Substitutions in an antibody Fv against the HTH domain of Tigger transposable element-derived protein 7

The target's only cysteine sat in the middle of the site, near the end of a helix, with phenylalanines and arginines around it and a short loop just beyond. The target was the HTH CENPB-type domain of human Tigger transposable element-derived protein 7, and the binder was an antibody Fv. All structures were predicted, and each effect came from comparing computed interfaces, with nothing measured at the bench.

Target sequence: KRKRTTGAKYGDVDDAVYMWYQQKRSAGVPVRGVELQAAAERFARCFGRTDFKASTGWLFRFRNRHAIGNRK

Starting Fv: VH: EVQLVQSGAEVKKPGASVKVSCKASGYTFTEVPTHWVRQAPGQGLEWIGGILPEVSRTKYRQKFQGRVTMTADTSTSTVYMELSSLRSEDTAVYYCARDDVDDDGLYYTHSLGVWGQGTLVTVSS VL: DVQVTQSPSSLSASVGDRVTITCRSSQSILYSNGKYYVSWYLHKPGKAPQLLIYEASSRASGVPDRFSGSGSGTDFTLTISSLQPEDFATYYCMQFDDRLYTFGQGTKVEIK

The two are predicted to dock like this:
């Protein structure tokens, strides 16, 4: 009925990256920004999001959406 | 060789649940979606849903939402499809199938090139 | 959800005939990489479906040259240039859209 806004366009990619990230962190594996971007690109290809780009802007917004802070 | 091997035939009563397994070999199981497709007697092929095992990310056809659950066990390279609240209309051969991708994970065709042998599920009183 | 309709629902043909099956999608889904994710399958009773064509026109590995796929927009076609005895089966097209995989209703090709 109601269409979702453009902010939900890549929700499946976002969710997959966050689940992947949580798994890495619970296993004690540190995750760098470039690794988040690479994971996003892979999930986008898998899901058929051919127009998706894991830019540095995307990375910034991803961390904000999931409250991922900069940690040592 | 790439292969999908399914569990054996099941006979169930209406209202019960069934869980069918699909064991994968010969490829990086976690990185490639696995799908379930069924065919009821006299009917065409019907896609039920799929799962990406690495992150347990699922997508289901709306008519099955709420009755189907797909899971993966990465230690055994096995995908499961559980269908609950069975009805006689759920009598069908259930197939698992693999989404196609190249060795590097760079090129998905979104087509189903490798199929399991099928599992007959019969729902009767 | 995309709706996918095949025609004809069935046909009778002889060995050697040229057979054409069409698949029509309720909406045109051209991805930004220039591809239509439409595939064709052969299905015989008691056997798993077999992929024939992917990405509308690409032949899957091991599939004989007599099978070809074409089309764009909403209209896609599977052609069997010279029907062989092993080709009597039911054929399905399938379209990928928004992570959903939608099969047409099938086309039964029977011996005349």
């Amino acid at each position: 009925k109601r269409k979702r806004t453009t902010g939900a366009k890549y929700g499946d990619v976002d969710d997959a990256v966050y689940m992947w990230y949580q798994q890495k962190r619970s296993a004690g594996v540190p995750v760098r920004g470039v690794e988040l971007q690479a994971a996003a690109e892979r999930f986008a290809r898998c899901f058929g999001r051919t127009d998706f780009k894991a830019s540095t802007g995307w990375l910034f917004r991803f961390r904000n959406r999931h409250a991922i802070g900069n940690r040592k | 060789e790439v292969q999908l091997v399914q569990s054996g035939a099941e006979v169930k009563k209406p209202g019960a649940s069934v869980k069918v397994s699909c064991k994968a070999s010969g490829y990086t199981f976690t990185e490639v979606p696995t799908h379930w497709v069924r065919q009821a007697p006299g009917q065409g092929l019907e896609w039920i849903g799929g799962i990406l095992p690495e992150v347990s990310r699922t997508k289901y056809r709306q008519k099955f939402q709420g009755r189907v659950t797909m899971t993966a066990d990465t230690s055994t390279s096995t995908v499961y499809m559980e269908l609950s609240s069975l009805r006689s209309e759920d009598t069908a051969v259930y197939y698992c199938a693999r989404d196609d991708v190249d060795d590097d994970g760079l090129y998905y065709t979104h087509s189903l090139g490798v199929w399991g042998q099928g599992t007959l599920v019969t729902v009767s009183s | 959800d995309v709706q996918v309709t095949q025609s004809p629902s069935s046909l009778s043909a002889s060995v050697g005939d040229r057979v054409t099956i069409t698949c029509r999608s309720s909406q045109s889904i051209l991805y930004s990489n220039g591809k239509y994710y439409v595939s064709w399958y052969l299905h015989k009773p008691g056997k798993a479906p077999q992929l024939l064509i992917y990405e509308a026109s690409s032949r899957a590995s091991g599939v004989p040259d007599r099978f070809s796929g074409s089309g764009s927009g909403t209209d896609f076609t599977l052609t069997i240039s010279s029907l062989q005895p092993e080709d009597f089966a039911t054929y399905y097209c399938m379209q990928f859209d928004d992570r959903l995989y939608t099969f047409g209703q099938g086309t039964k090709v029977e011996i005349k």

HC and LC mark the binder's heavy and light chains, each numbered sequentially rather than by an antibody scheme; residues without a prefix belong to the target. A script chose the substitutions, and each design was compared with the parent sequence, meaning the best one up to that point.

In the starting model, HC L52 and HC V55 of CDR-H2 covered a hydrophobic patch formed by A16, M19, W20, F43, C46 and F47, while HC E54 paired with R42. CDR-H3 lay against R45 and C46, and the light chain followed the loop from G48 to D51.

The first design was HC Y108I + LC F96I. The tyrosine, in CDR-H3, had rested on R45 and C46, and the phenylalanine, in CDR-L3, on G48. With this pair, the binder ended up far worse in predicted binding. The complex could not be modelled with confidence. Branched isoleucines may have been poor replacements for flat rings, though neither substitution could be blamed individually.

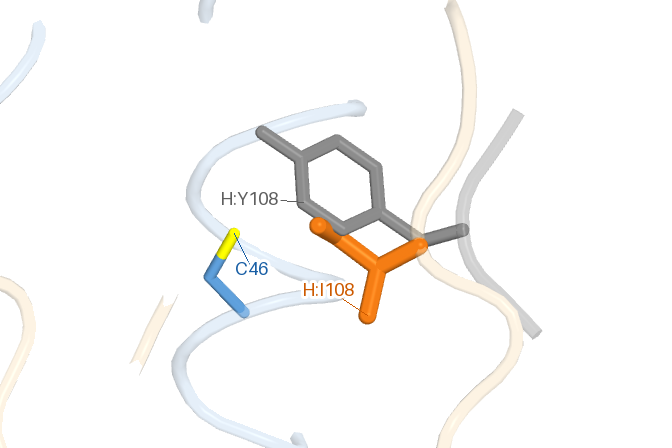
HC Y108I near C46, with the old binder laid onto the new pose, the old side chain in gray, the new one in orange and the target in blue. The close-ups each come from a single predicted structure, whose polar contacts are dashed; the description keeps to bonds found in a majority of the models.

In HC H110Y + LC R99K, the CDR-H3 histidine had only grazed R45 through G48, while the CDR-L3 arginine had touched F47 and formed a salt bridge with D12. This binder was predicted to hold the target much more loosely. No reliable pose emerged. Tyrosine may have crowded the helix end, or lysine may have lacked the reach of arginine despite keeping its charge.

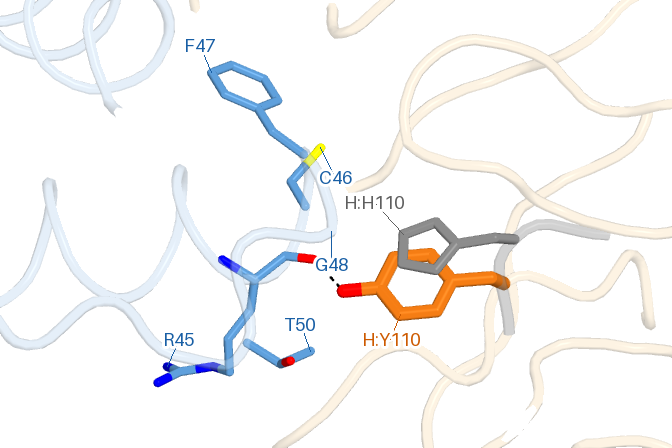
HC H110Y beside R45, C46, F47, G48 and T50.

HC L106W enlarged a CDR-H3 leucine that had scarcely reached R45. The predicted call was no real change in binding. The tryptophan lay against R45 and made a backbone hydrogen bond to it, and LC D98 met R4. HC K59 also came close to R4, however, and repulsion between those positive charges may have offset any gain.

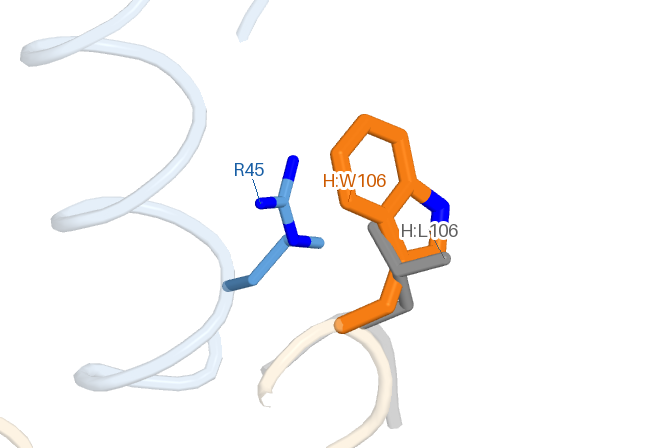
HC L106W next to R45.

HC R57D + LC F96Y reversed the charge of a CDR-H2 arginine that had touched D12 and paired with D15, and added a hydroxyl to the ring over G48. Taken as a whole, the variant was expected to bind less tightly than the parent sequence. The tyrosine stayed on G48 and hydrogen-bonded to the F47 backbone, while the aspartate touched F47 and had no salt bridge. An acid near D12 and D15 was plausibly unwelcome, but the tyrosine could also have contributed.

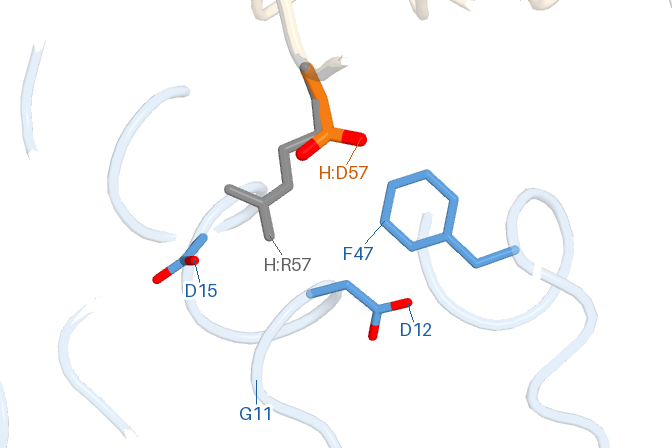
HC R57D among G11, D12, D15 and F47.

Next came HC P33F + HC R57I, replacing the CDR-H1 proline on C46 and the same arginine beside D12 and D15. In the prediction, the binder ended up binding about as well as before. The phenylalanine reached C46 and F47, and the isoleucine lay across D15, A16, M19 and F47. Added hydrophobic contact may have paid for the lost salt bridge.

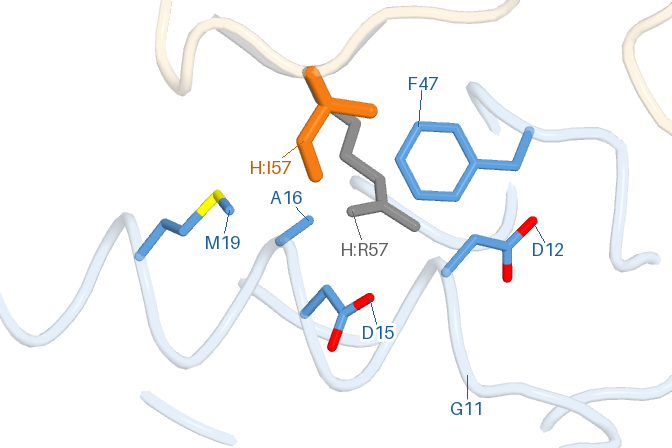
HC R57I with G11, D12, D15, A16, M19 and F47.

HC G105D put a side chain on a CDR-H3 glycine whose backbone had hydrogen-bonded to R45. This binder was predicted to grip the target more tightly, and it became the parent sequence. The aspartate actually lost that bond and only brushed R45, while neighbouring HC L106 settled on R42. The direct contacts explained little, so the benefit may have come from a change in loop shape or from negative charge in the vicinity of the target's arginines.

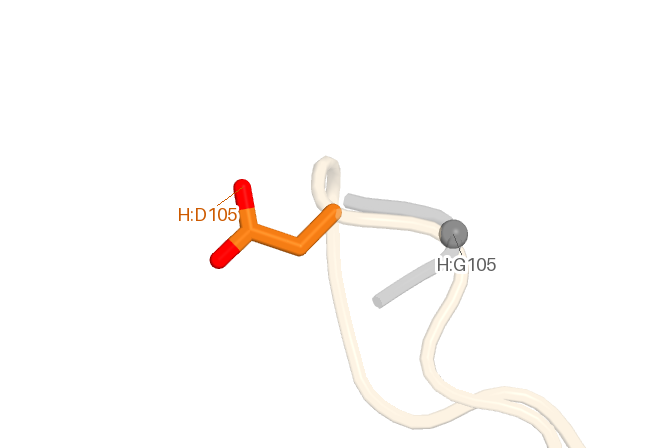
HC G105D, with no target residue close enough to be drawn.

HC P33I + LC F96G changed the proline against C46 and removed the side chain that had covered G48. The computed verdict was a large reduction in binding. There was no trustworthy pose to inspect. Glycine probably left a gap and loosened CDR-L3, although losing the proline could also have disturbed CDR-H1.

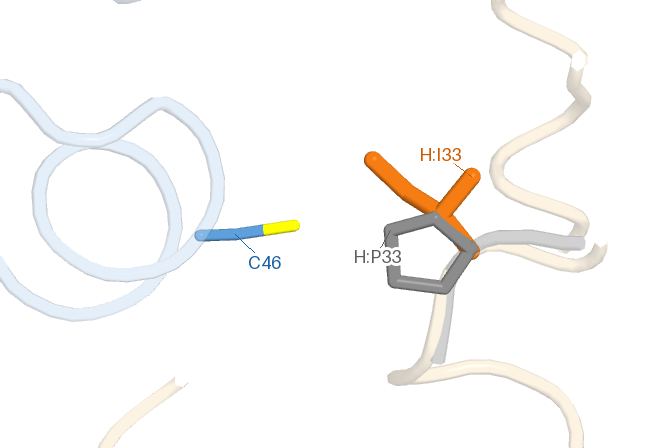
HC P33I next to C46.

In LC S32G + LC R99N, the CDR-L1 serine had made hydrogen bonds with T50 and the D51 backbone, and the arginine had bridged to D12 while leaning on F47. Together, the substitutions were expected to give weaker binding than the parent sequence. Glycine kept only its backbone bond to T50. Asparagine still touched F47 but offered D12 a neutral hydrogen bond, and HC R57 picked up a salt bridge there. Thinner polar contacts at either substituted position could account for the loss.

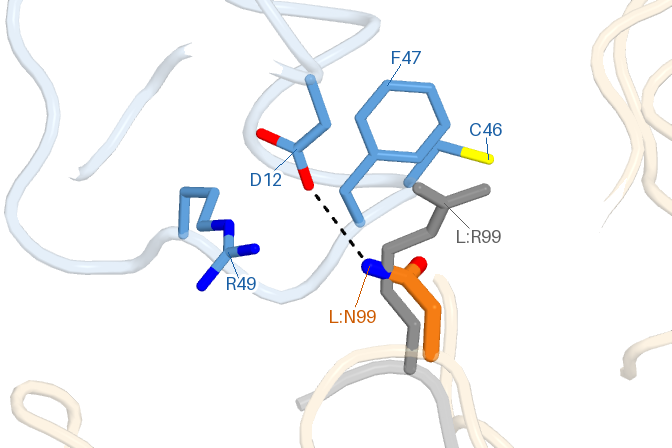
LC R99N with D12, C46, F47 and R49.

LC S32N changed only that serine, the partner of T50 and D51. Here the binder ended up worse in modelled binding. Asparagine touched both residues and hydrogen-bonded to T50, but the bonds involving either backbone were gone, and CDR-H2 lost contacts with D15, A16 and Q23. A short hydroxyl seemed to fit this loop better than a longer amide.

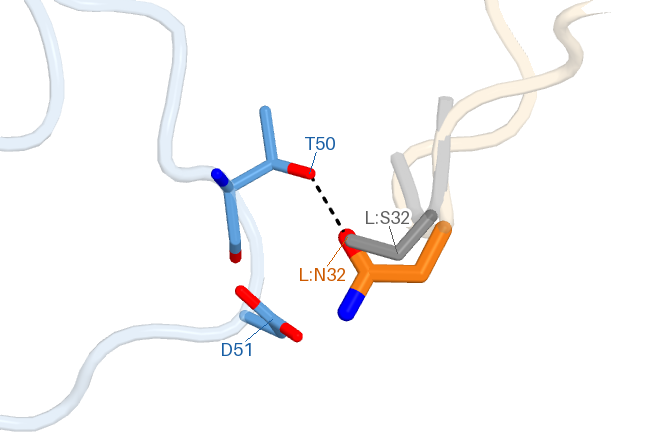
LC S32N beside T50 and D51.

LC F96L exchanged the ring on G48 for a smaller aliphatic side chain. The resulting binder was predicted to hold the target more loosely. Leucine hardly reached G48. Glycine leaves its backbone exposed for a flat ring to lie on, which suggested that shape mattered here as well as hydrophobicity.

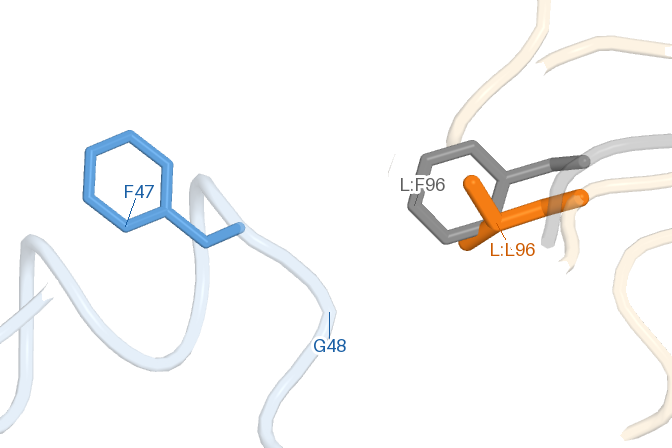
LC F96L beside F47 and G48.

HC L106T + HC Y108H altered CDR-H3 where the leucine had met R42 and the tyrosine had covered R45 and C46. The predicted call, with some doubt, was reduced binding. Histidine kept the tyrosine's partners, while threonine left R42 and made a backbone bond to R45. HC P33 and HC L52 both came off C46, so poorer cover of the cysteine may have outweighed new contacts at W20 and G48.

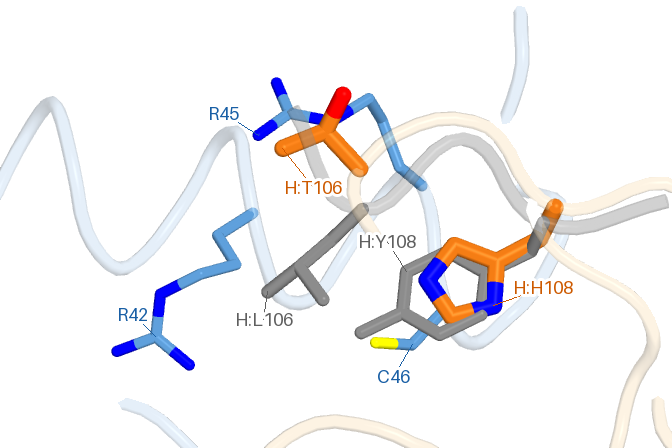
HC L106T + HC Y108H with R42, R45 and C46.

LC S32T added a methyl group to the serine bonded to T50 and D51. Taken alone, it was expected to leave binding about as tight as in the parent sequence. Threonine preserved the whole hydrogen-bond network and also leaned on D51. That supported the idea that the hydroxyl did the work, with the methyl merely tolerated.

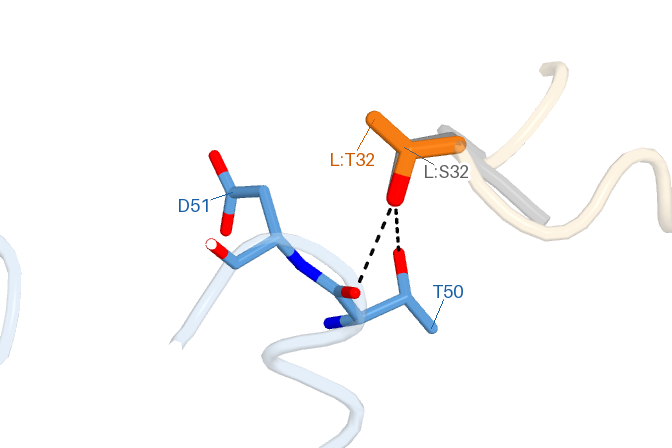
LC S32T beside T50 and D51.

HC R57K + HC Y108D replaced the arginine at D12 and D15 and the tyrosine on R45 and C46. As for this pair, predicted binding ended up about where it had been. Lysine retained the salt bridge to D15, and aspartate formed one with R45 while giving up C46. The new charge pair may have compensated for the missing ring.

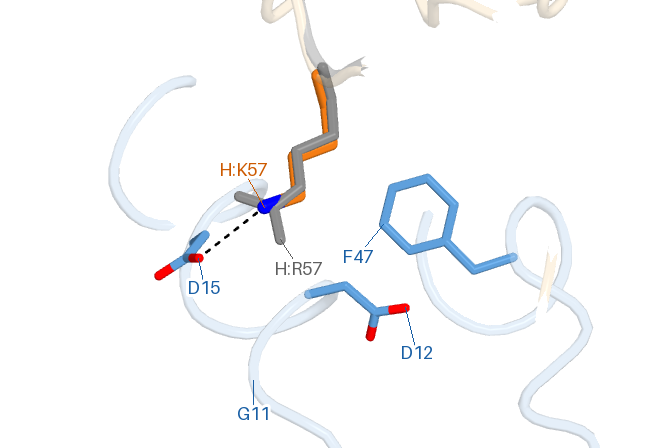
HC R57K among G11, D12, D15 and F47.

LC F96Y then appeared by itself, again adding a hydroxyl to the ring over G48. This binder was predicted to bind far more loosely, and it could not be placed on the target with confidence. The site may have had little room for a polar tip. Tyrosine had found a pose alongside HC R57D in an earlier parent sequence, with a smaller predicted loss, so the severity apparently depended on context.

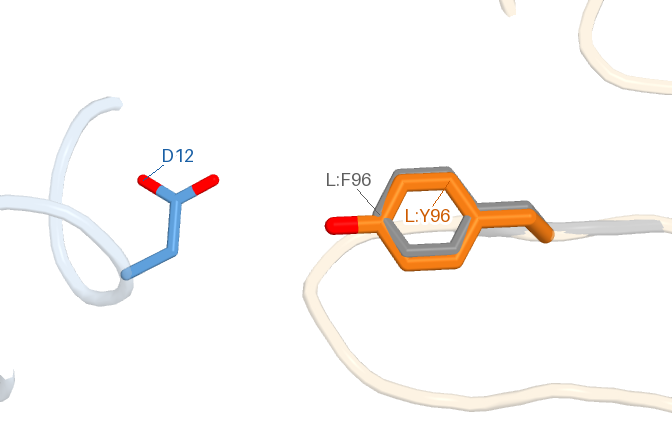
LC F96Y with D12, the old binder laid onto the new pose.

In LC Y31N + LC D97Y, the CDR-L1 tyrosine had rested on T50, whereas the CDR-L3 aspartate had no consistent target contact. The computed verdict was enhanced binding, and both substitutions entered the parent sequence. The asparagine only skimmed T50 and the new tyrosine found no steady partner, so their own contacts did not explain the gain. Elsewhere HC Y108 reached R42, HC L106 made a backbone bond to R45 and HC R57 shifted from D15 to F47, while LC D98 lost its salt bridge to R49. The pair may have acted indirectly, by adjusting how the Fv sat.

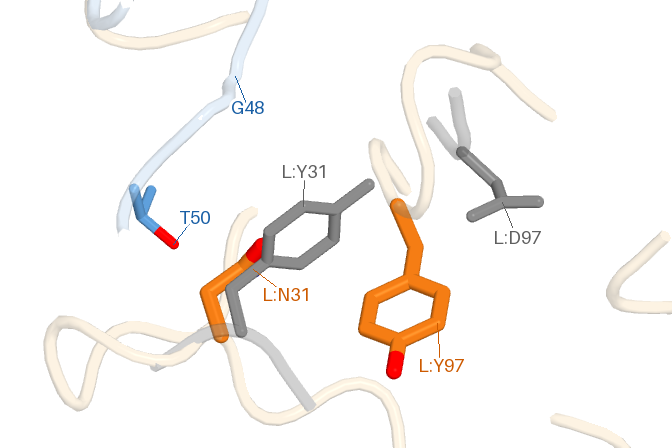
LC Y31N + LC D97Y with G48 and T50.

HC Y108F + LC F96W changed the tyrosine now spanning R42, R45 and C46, along with the phenylalanine on G48. Taken together, these were expected to leave binding much weaker than in the parent sequence. HC F108 lost R42, and the tryptophan spread over F47 and G48. Hydrogen bonds from HC H110 to the R45 backbone and from LC S32 to the T50 backbone disappeared. The larger indole may have wedged the surfaces apart, though its effect was not isolated.

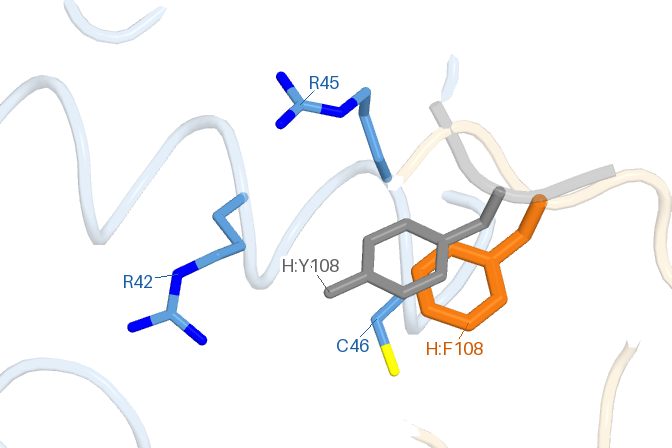
HC Y108F with R42, R45 and C46.

HC R57N + HC L106Y replaced an arginine that by then lay on D12 and F47, and a leucine that touched R42 and bonded through its backbone to R45. The binder ended up better in predicted binding, and this design became the parent sequence. Asparagine kept F47, and tyrosine kept both of the leucine's interactions. LC D98 regained its salt bridge with R49, and LC S32 and LC R99 closed onto D51 and D12, respectively. An aromatic face may have suited the guanidinium of R42, or the shorter asparagine may have eased the fit; the credit could not be divided.

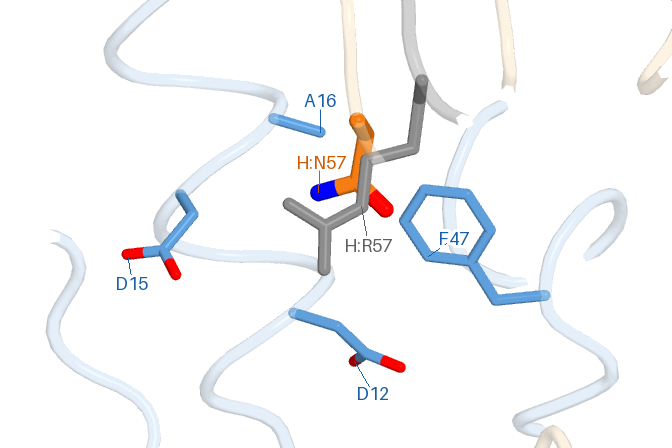
HC R57N among D12, D15, A16 and F47.

HC Y108M put a flexible side chain in place of the ring on R45 and C46. This binder was predicted to hold the target much as the parent sequence did, and the substitution was not kept. Methionine made only glancing contact with either residue, but HC Y106 now lay against R45 as well, perhaps making up the difference.

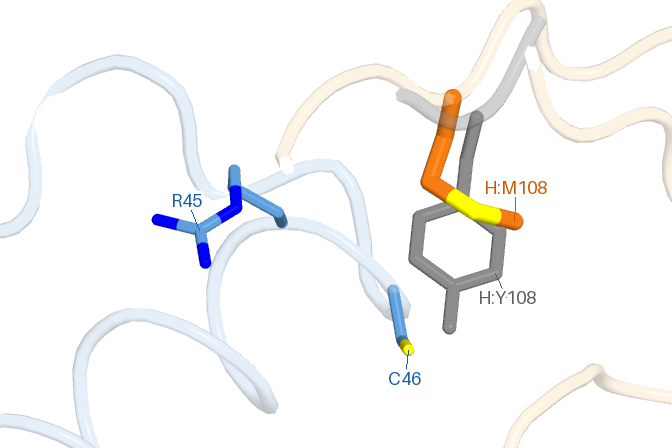
HC Y108M beside R45 and C46.

The best design overall carried HC R57N + HC G105D + HC L106Y + LC Y31N + LC D97Y. It was predicted to bind far better than the starting Fv, and its interface was modelled with confidence.

Final Fv: VH: EVQLVQSGAEVKKPGASVKVSCKASGYTFTEVPTHWVRQAPGQGLEWIGGILPEVSNTKYRQKFQGRVTMTADTSTSTVYMELSSLRSEDTAVYYCARDDVDDDDYYYTHSLGVWGQGTLVTVSS VL: DVQVTQSPSSLSASVGDRVTITCRSSQSILNSNGKYYVSWYLHKPGKAPQLLIYEASSRASGVPDRFSGSGSGTDFTLTISSLQPEDFATYYCMQFYDRLYTFGQGTKVEIK

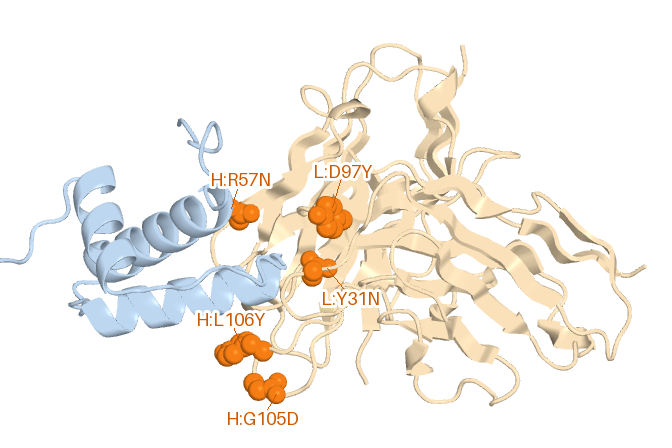
The whole final complex, with the target in pale blue, the binder in pale orange and the side chains that differ from the start as orange spheres.

The predictions favored a binder that covered the hydrophobic helical patch and closely followed the adjoining loop. HC L52 and HC V55 supplied nonpolar cover, with HC P33 on C46 and HC E54 paired with R42, though none was tested alone. The clearest preference was phenylalanine at LC 96, over G48: every design that replaced it fared worse, including those with leucine or tyrosine as the sole change. At LC 32, the T50 and D51 backbone was best served by a small hydroxyl side chain, serine or threonine. Arginine at LC 99, facing D12, and histidine at HC 110 also looked worth keeping, on evidence from paired substitutions only.

The predicted gains lay around that core. Aspartate at HC 105 helped by itself, whereas asparagine at HC 57 with tyrosine at HC 106, and asparagine at LC 31 with tyrosine at LC 97, were supported only as pairs. HC 108 could do without its ring, accepting methionine or, with HC R57K, aspartate. The predictions argued against changing the size or polarity of LC F96, against removing the hydroxyl at LC 32 and, less firmly, against placing an acid at HC 57 beside D12 and D15.